Substitutions in a minibinder against a Klebsiella pneumoniae isomerase

The starting design is a 90-residue minibinder that lays its β-strands across a largely helical face of (4S)-4-hydroxy-5-phosphonooxypentane-2,3-dione isomerase from Klebsiella pneumoniae. Nothing here is measured; every structure and outcome is a computed prediction.

Target sequence: MNVTLVEINIKPERVDEFLEVFRANHEGALREPGNLRFDVLQDPEVKTRFFIYEAYKDDEAVLAHKKTPHYLACVEKLEEMMSQPRQKRSFIGLLPQV

Starting design: GPRPEPLLVLIGVESPAAIALAREFAAEQAERLAAEARERNSYASRTVTFRSPDDGQRYRAKLHVELDDPELGPPLFLRNLDSPEGRRYR

Binder residues Leu7, Val9, Pro75 and Phe77 gather around target Leu72, while Glu66, Asp68 and Asp69 pair with target Arg86, Lys88 and Lys66, respectively. Residues belong to the binder unless marked as the target's. Each mutant is made from, and compared with, the best design so far, called the baseline.

1. The first mutant combines Ser42→Val, Asp69→Glu, Leu72→Met and Tyr89→Gln. Ser42 grazes target Pro85 and Arg86, Asp69 pairs with target Lys66, Leu72 contacts target Leu63, Lys66 and Lys67, and Tyr89 rests on target Lys77. In silico, affinity is on par with the baseline, which stays. Glu69 keeps the salt bridge and Met72 most of the packing, so these conservative changes probably alter little.

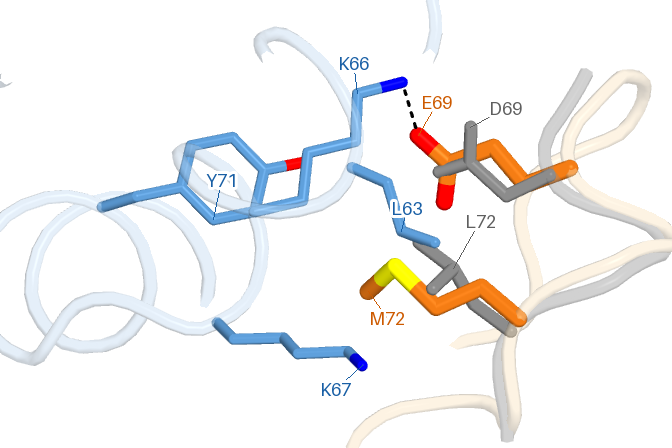
Leu72→Met and Asp69→Glu near target Leu63, Lys66 and Lys67, with old side chains gray, new ones orange and target residues blue. Throughout, dashed lines are the polar contacts of just the one model drawn; only those that persist from model to model count as bonds in the text.

2. Next come Leu7→Gln, Ser42→Asp, His64→Val and Phe77→Tyr. Leu7 touches target Leu72, Ser42 skims target Pro85 and Arg86, His64 meets target Val75, and Phe77 covers target Leu72, Val75 and Glu76. Set against the baseline, this mutant is predicted to bind tighter, and all four substitutions are kept. Tyr77 hydrogen-bonds to the backbone of target Leu72 and Glu76, while Asp42 engages both the backbone and the charge of target Arg86. These polar bonds may explain the gain, though no substitution is isolated.

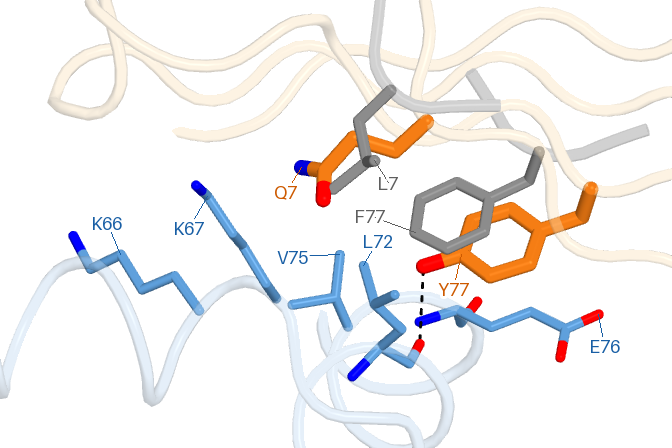
Phe77→Tyr and Leu7→Gln beside target Lys66, Lys67, Leu72, Val75 and Glu76.

3. Arg40→Glu reverses the charge of a first-helix residue that pairs with target Glu79. The computed call is no difference, and Arg40 stays. Glu40 has no lasting contact and Asp42 lets go of target Pro85 and Arg86. New contacts from Asn41 and Tyr43 to target Pro85, and a Tyr43 hydrogen bond to target Glu79, may compensate.

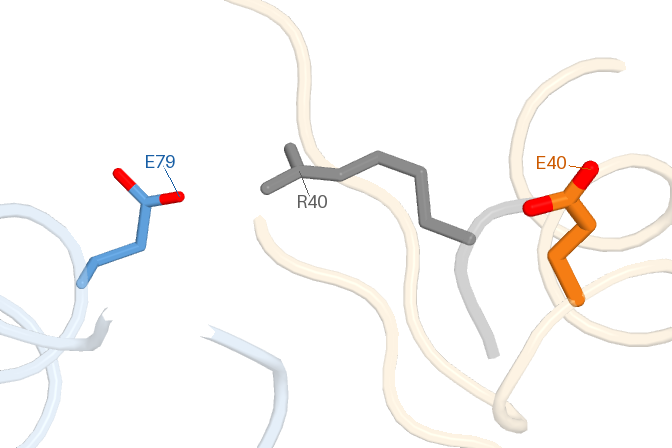
Arg40→Glu with target Glu79.

4. This mutant carries Tyr43→Leu, Pro74→Gln, Pro75→Ala and Tyr77→Phe. Tyr43, on strand 2, lies against target Val75, Leu78, Glu79, Met82 and Arg86. On strand 4, Pro74 has no stable contact, Pro75 touches target Leu72, and Tyr77 bonds to the target backbone. The predicted effect on binding is a large reduction, and the baseline stands. No reliable pose emerges, so contacts cannot explain it; losing the Tyr77 hydroxyl or the prolines' rigidity may contribute.

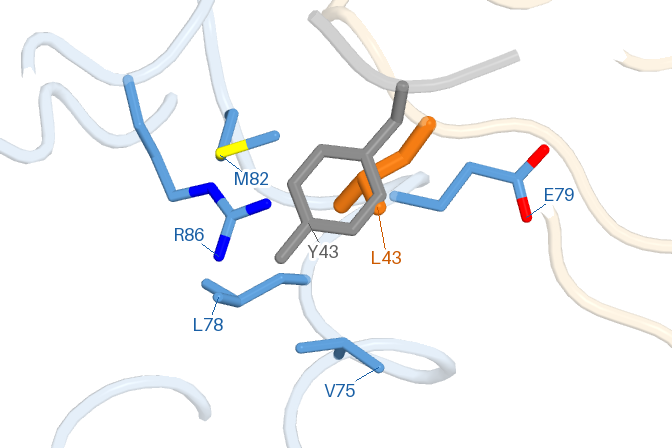
Tyr43→Leu among target Val75, Leu78, Glu79, Met82 and Arg86.

5. Asp42→Leu, Glu66→Trp, Tyr77→Asn and Tyr89→Trp are made together. Asp42 pairs with target Arg86, Glu66 hydrogen-bonds to target Tyr71, Tyr77 spans target Leu72 and Glu76, and Tyr89 touches target Lys77. Following these substitutions, predicted binding is greatly reduced, and none is kept. The binder's placement is uncertain, but removing acids near a basic patch and shortening residue 77 are plausible costs.

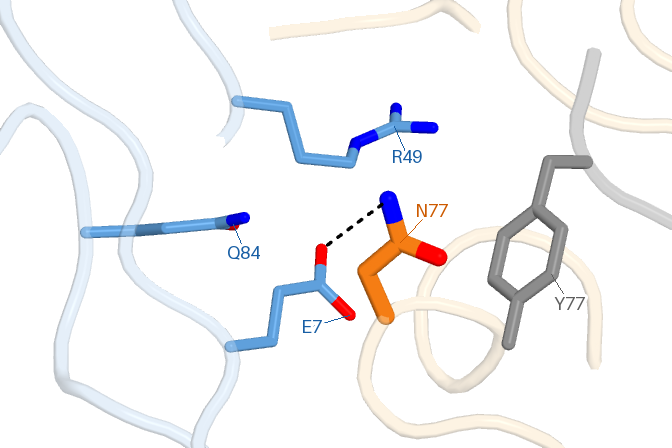
Tyr77→Asn, with the baseline binder superposed on the mutant's pose, and target Glu7, Arg49 and Gln84.

6. The substitutions are Asp42→Phe, Tyr43→Gln, Ala44→Met and Glu66→Val. Asp42 and Tyr43 both bond to target Arg86, Ala44 brushes target Glu79, and Glu66 contacts target Tyr71 and Val75. What the set does is sharply reduce predicted binding, so it is dropped. There is no dependable pose to interpret, although this mutant, like mutant 5, trades the acids at 42 and 66 for hydrophobic residues.

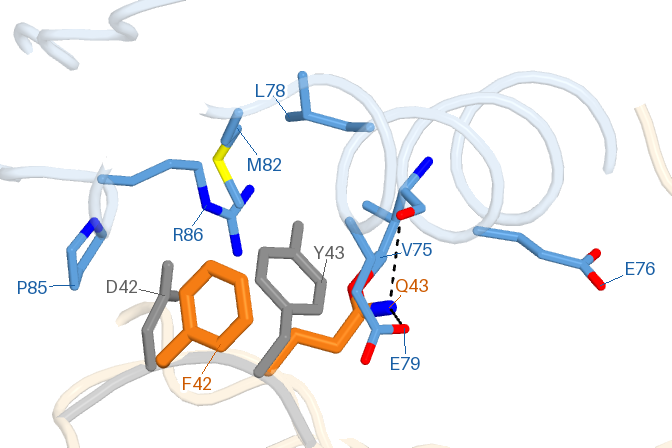
Tyr43→Gln and Asp42→Phe near target Glu79, Met82, Pro85 and Arg86.

7. Arg40→Tyr, Asp42→Phe, Val64→Lys and Asp68→Glu follow. Arg40 pairs with target Glu79, Asp42 with target Arg86, and Asp68 with target Arg86 and Lys88; Val64 sits on target Val75. In silico, affinity falls far below the baseline, which is retained. The complex is too uncertain to assign a cause, but a lysine facing nonpolar target Val75 could be costly, as could losing Asp42.

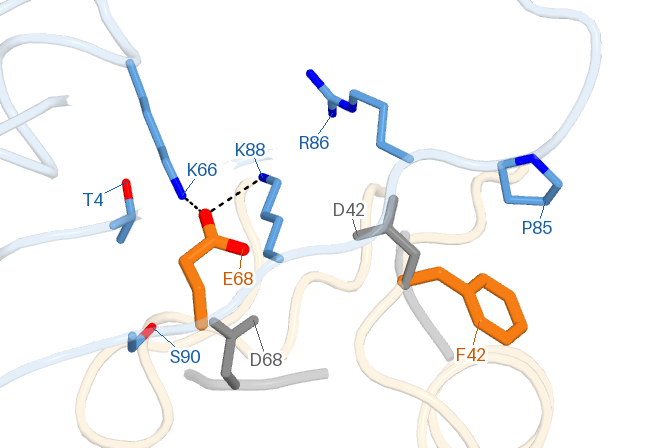
Asp68→Glu and Asp42→Phe, with the baseline binder superposed on the mutant's pose, and target Lys66, Pro85, Arg86 and Lys88.

8. This mutant combines Ile11→Tyr, Tyr43→Lys, Asp69→Trp and Pro75→Asp. Ile11 has no persistent contact, Tyr43 reaches target Leu78, Met82 and Arg86, Asp69 pairs with target Lys66, and Pro75 meets target Leu72. Versus the baseline, it is predicted to bind more weakly and is set aside. Trp69 finds new packing, including on target Val62 and Leu63, but Lys43 approaches target Lys66 and Arg86, and Asp75 faces target Leu72. Like-charge repulsion and a carboxylate against a hydrophobic surface may outweigh that packing.

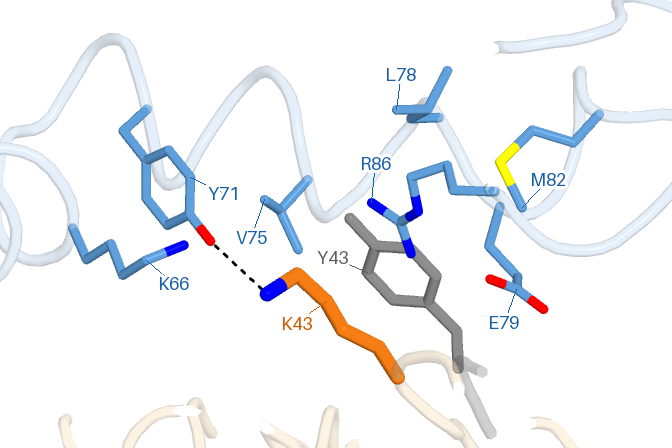
Tyr43→Lys with target Lys66, Tyr71, Val75 and Arg86.

9. Tyr43→Leu is now made alone, replacing a ring that contacts target Val75, Leu78, Glu79 and Met82 and hydrogen-bonds to target Arg86. The computed call is better, and Leu43 joins the baseline. Here it packs only against target Glu79, so the contacts do not explain the gain; a smaller, uncharged side chain may simply fit more easily. The loss in mutant 4 therefore probably involves its other substitutions.

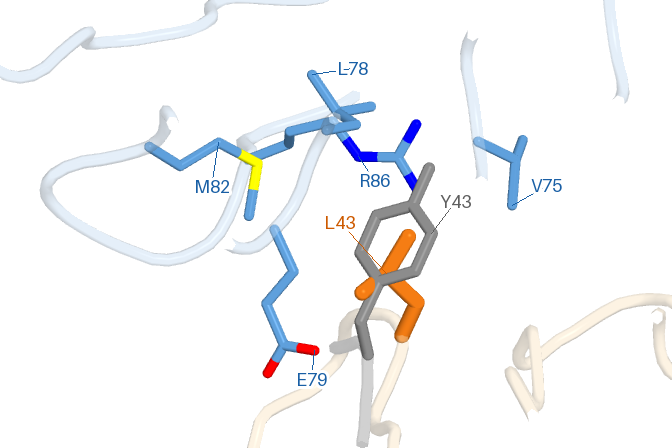
Tyr43→Leu beside target Val75, Leu78, Glu79, Met82 and Arg86.

10. The next mutant carries Glu31→Pro in the first helix and Gly73→Phe, Pro75→Val and Asn80→Asp on strand 4. Of the old residues, only Pro75 holds a contact, with target Leu72. The predicted effect on binding is a slight improvement, and all four are carried forward. Val75 keeps that contact, Phe73 takes over target Leu63 and Lys66 from binder Leu72, and Gln7 bonds to the backbone of target Lys66. The gain may be small because new packing partly replaces old.

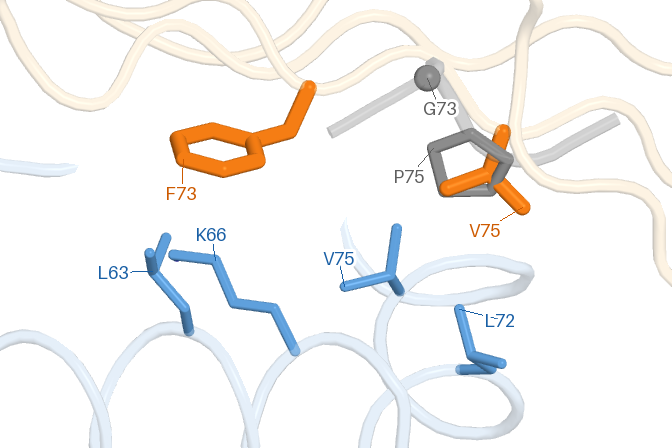
Pro75→Val and Gly73→Phe with target Leu63, Lys66, Leu72 and Val75.

11. Ala44→Tyr, Lys62→Tyr, Val64→Ile and Phe73→Tyr come together. Ala44 grazes target Glu79, Lys62 bonds to the backbone of target Glu76 and pairs with target Glu80, Val64 touches target Val75, and Phe73 covers target Leu63 and Lys66. Following these substitutions, modelled binding is greatly reduced, and the baseline stays. No pose is trustworthy; added bulk on the strands and loss of the lysine's charge are both possible causes.

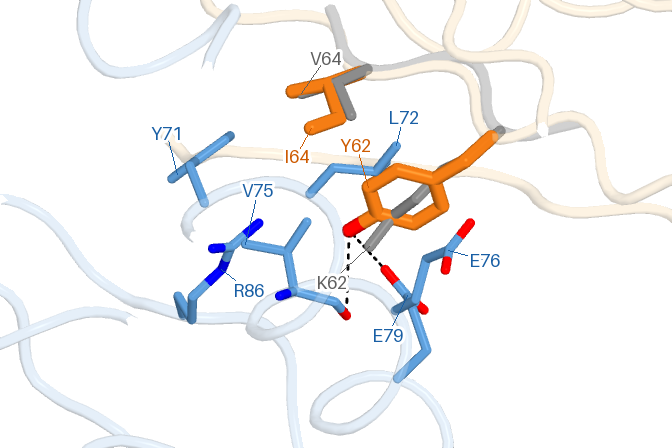
Lys62→Tyr and Val64→Ile, with the baseline binder superposed on the mutant's pose, and target Leu72, Val75, Glu76 and Glu79.

12. The substitutions are Gln7→Phe, Asn41→Gly, Leu67→Tyr and Tyr77→Phe. Gln7 and Tyr77 hydrogen-bond to the target backbone, while Asn41 and Leu67 lightly touch target Arg86 and Lys88, respectively. What the set does is reduce predicted binding, and it is not kept. Both phenylalanines still contact target Leu72, but their side chains cannot make those hydrogen bonds, a likely source of the loss.

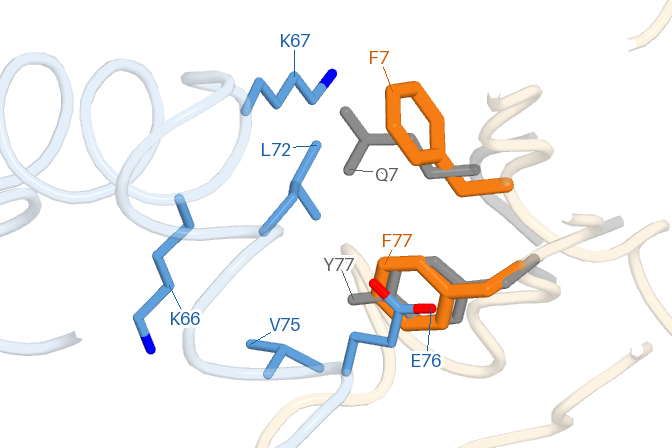
Tyr77→Phe and Gln7→Phe near target Lys66, Leu72, Val75 and Glu76.

13. Arg40→Tyr alone replaces a residue that pairs with target Glu79 and leans on target Pro85. In silico, affinity matches the baseline, which keeps Arg40. Tyr40 retains the proline contact without the salt bridge, suggesting, with mutant 3, that this bridge contributes little.

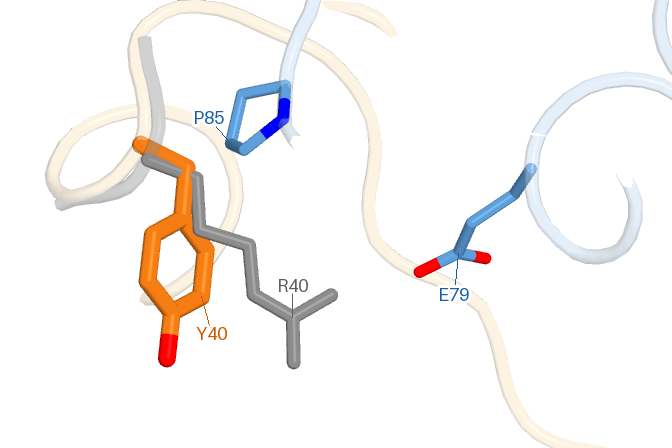
Arg40→Tyr with target Glu79 and Pro85.

14. Lys62→Arg changes the strand 3 residue that bonds to the backbone of target Glu76 and pairs with target Glu80. Against the baseline, the mutant is expected to bind more weakly, so Lys62 stays. Arg62 forms salt bridges with target Glu79 and Glu80 but lacks the backbone bond, and Leu43 loses target Leu78 and Met82. Side-chain shape thus appears to matter even when charge is preserved.

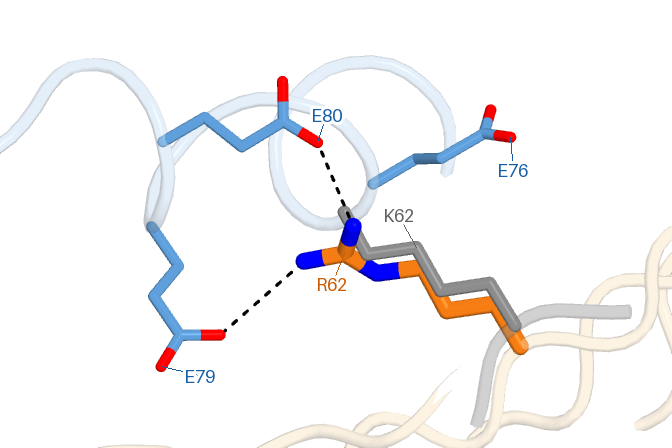
Lys62→Arg beside target Glu76, Glu79 and Glu80.

15. This mutant combines Gln7→Leu, Pro31→Ala, Tyr77→Phe and Asp82→Glu. Gln7 bonds to the backbone of target Lys66, and Tyr77 to that of target Leu72 and Glu76; the other two have no stable contact. The computed call is far worse, and the baseline stands. Leu7 and Phe77 still touch target Leu72, but Val9 no longer does. As in mutant 12, the missing backbone bonds are the likely, though unisolated, cause.

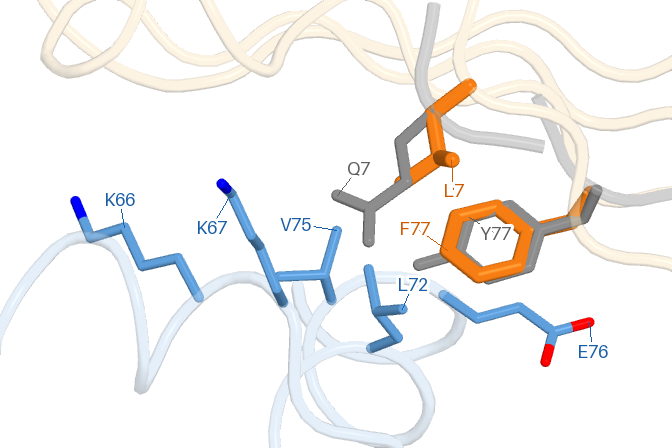
Tyr77→Phe and Gln7→Leu with target Lys66, Leu72, Val75 and Glu76.

16. Lys62→Arg, Glu66→Gln, Asp68→Glu and Tyr77→Glu are made together. Lys62 and Tyr77 both bond to the backbone of target Glu76, Glu66 pairs with target Lys66, Arg86 and Lys88, and Asp68 with target Lys66. The predicted effect on binding is a large reduction, and none is kept. The binder shifts: Gln66 holds target Tyr71 but forms no salt bridges, and Glu77 lies near target Glu76. Lost attraction and new repulsion probably add to the cost of Arg62.

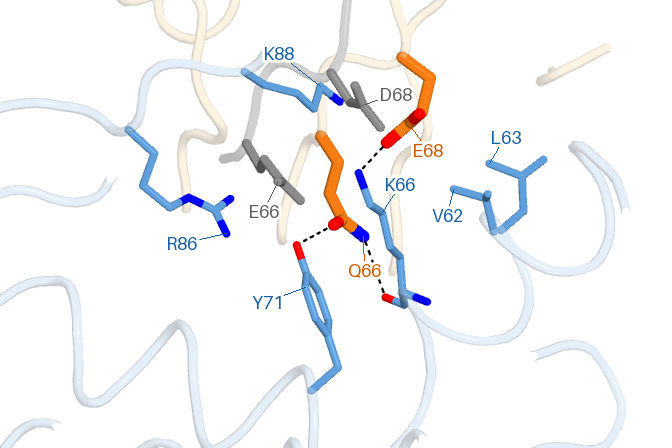
Glu66→Gln and Asp68→Glu among target Leu63, Lys66, Tyr71, Arg86 and Lys88.

The best design overall is mutant 10, predicted to bind far better than the start. It carries Leu7→Gln, Glu31→Pro, Ser42→Asp, Tyr43→Leu, His64→Val, Gly73→Phe, Pro75→Val, Phe77→Tyr and Asn80→Asp.

Final design: GPRPEPQLVLIGVESPAAIALAREFAAEQAPRLAAEARERNDLASRTVTFRSPDDGQRYRAKLVVELDDPELFPVLYLRDLDSPEGRRYR

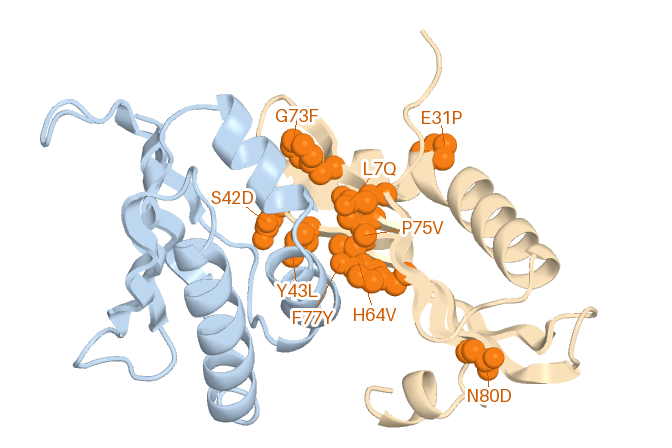
The final complex, with the target pale blue, the binder pale orange and side chains that differ from the start as orange spheres.

The predictions favor a binder that combines compact hydrophobic packing with hydrogen bonds to the backbone of the target's helices. Val9 and Val75 cover target Leu72, Val64 meets target Val75, and Phe73 covers target Leu63. At 43, facing target Leu78 and Met82, leucine is preferred to tyrosine, the only gain traced to a single substitution. Gln7, Lys62 and Tyr77 supply backbone bonds, and every mutant that replaces Tyr77 fares worse, though always alongside other changes.

The predictions also favor acids at 42, 66 and 68 facing the patch of target Lys66, Arg86 and Lys88, with Lys62 and Arg79 meeting target Glu80 and Glu76. Position 40 is tolerant. They disfavor arginine at 62 and, on the weaker evidence of combined substitutions, purely hydrophobic residues at 7 and 77, positive charge at 43 or 64, negative charge at 75 or 77, and hydrophobic replacements for Asp42 and Glu66.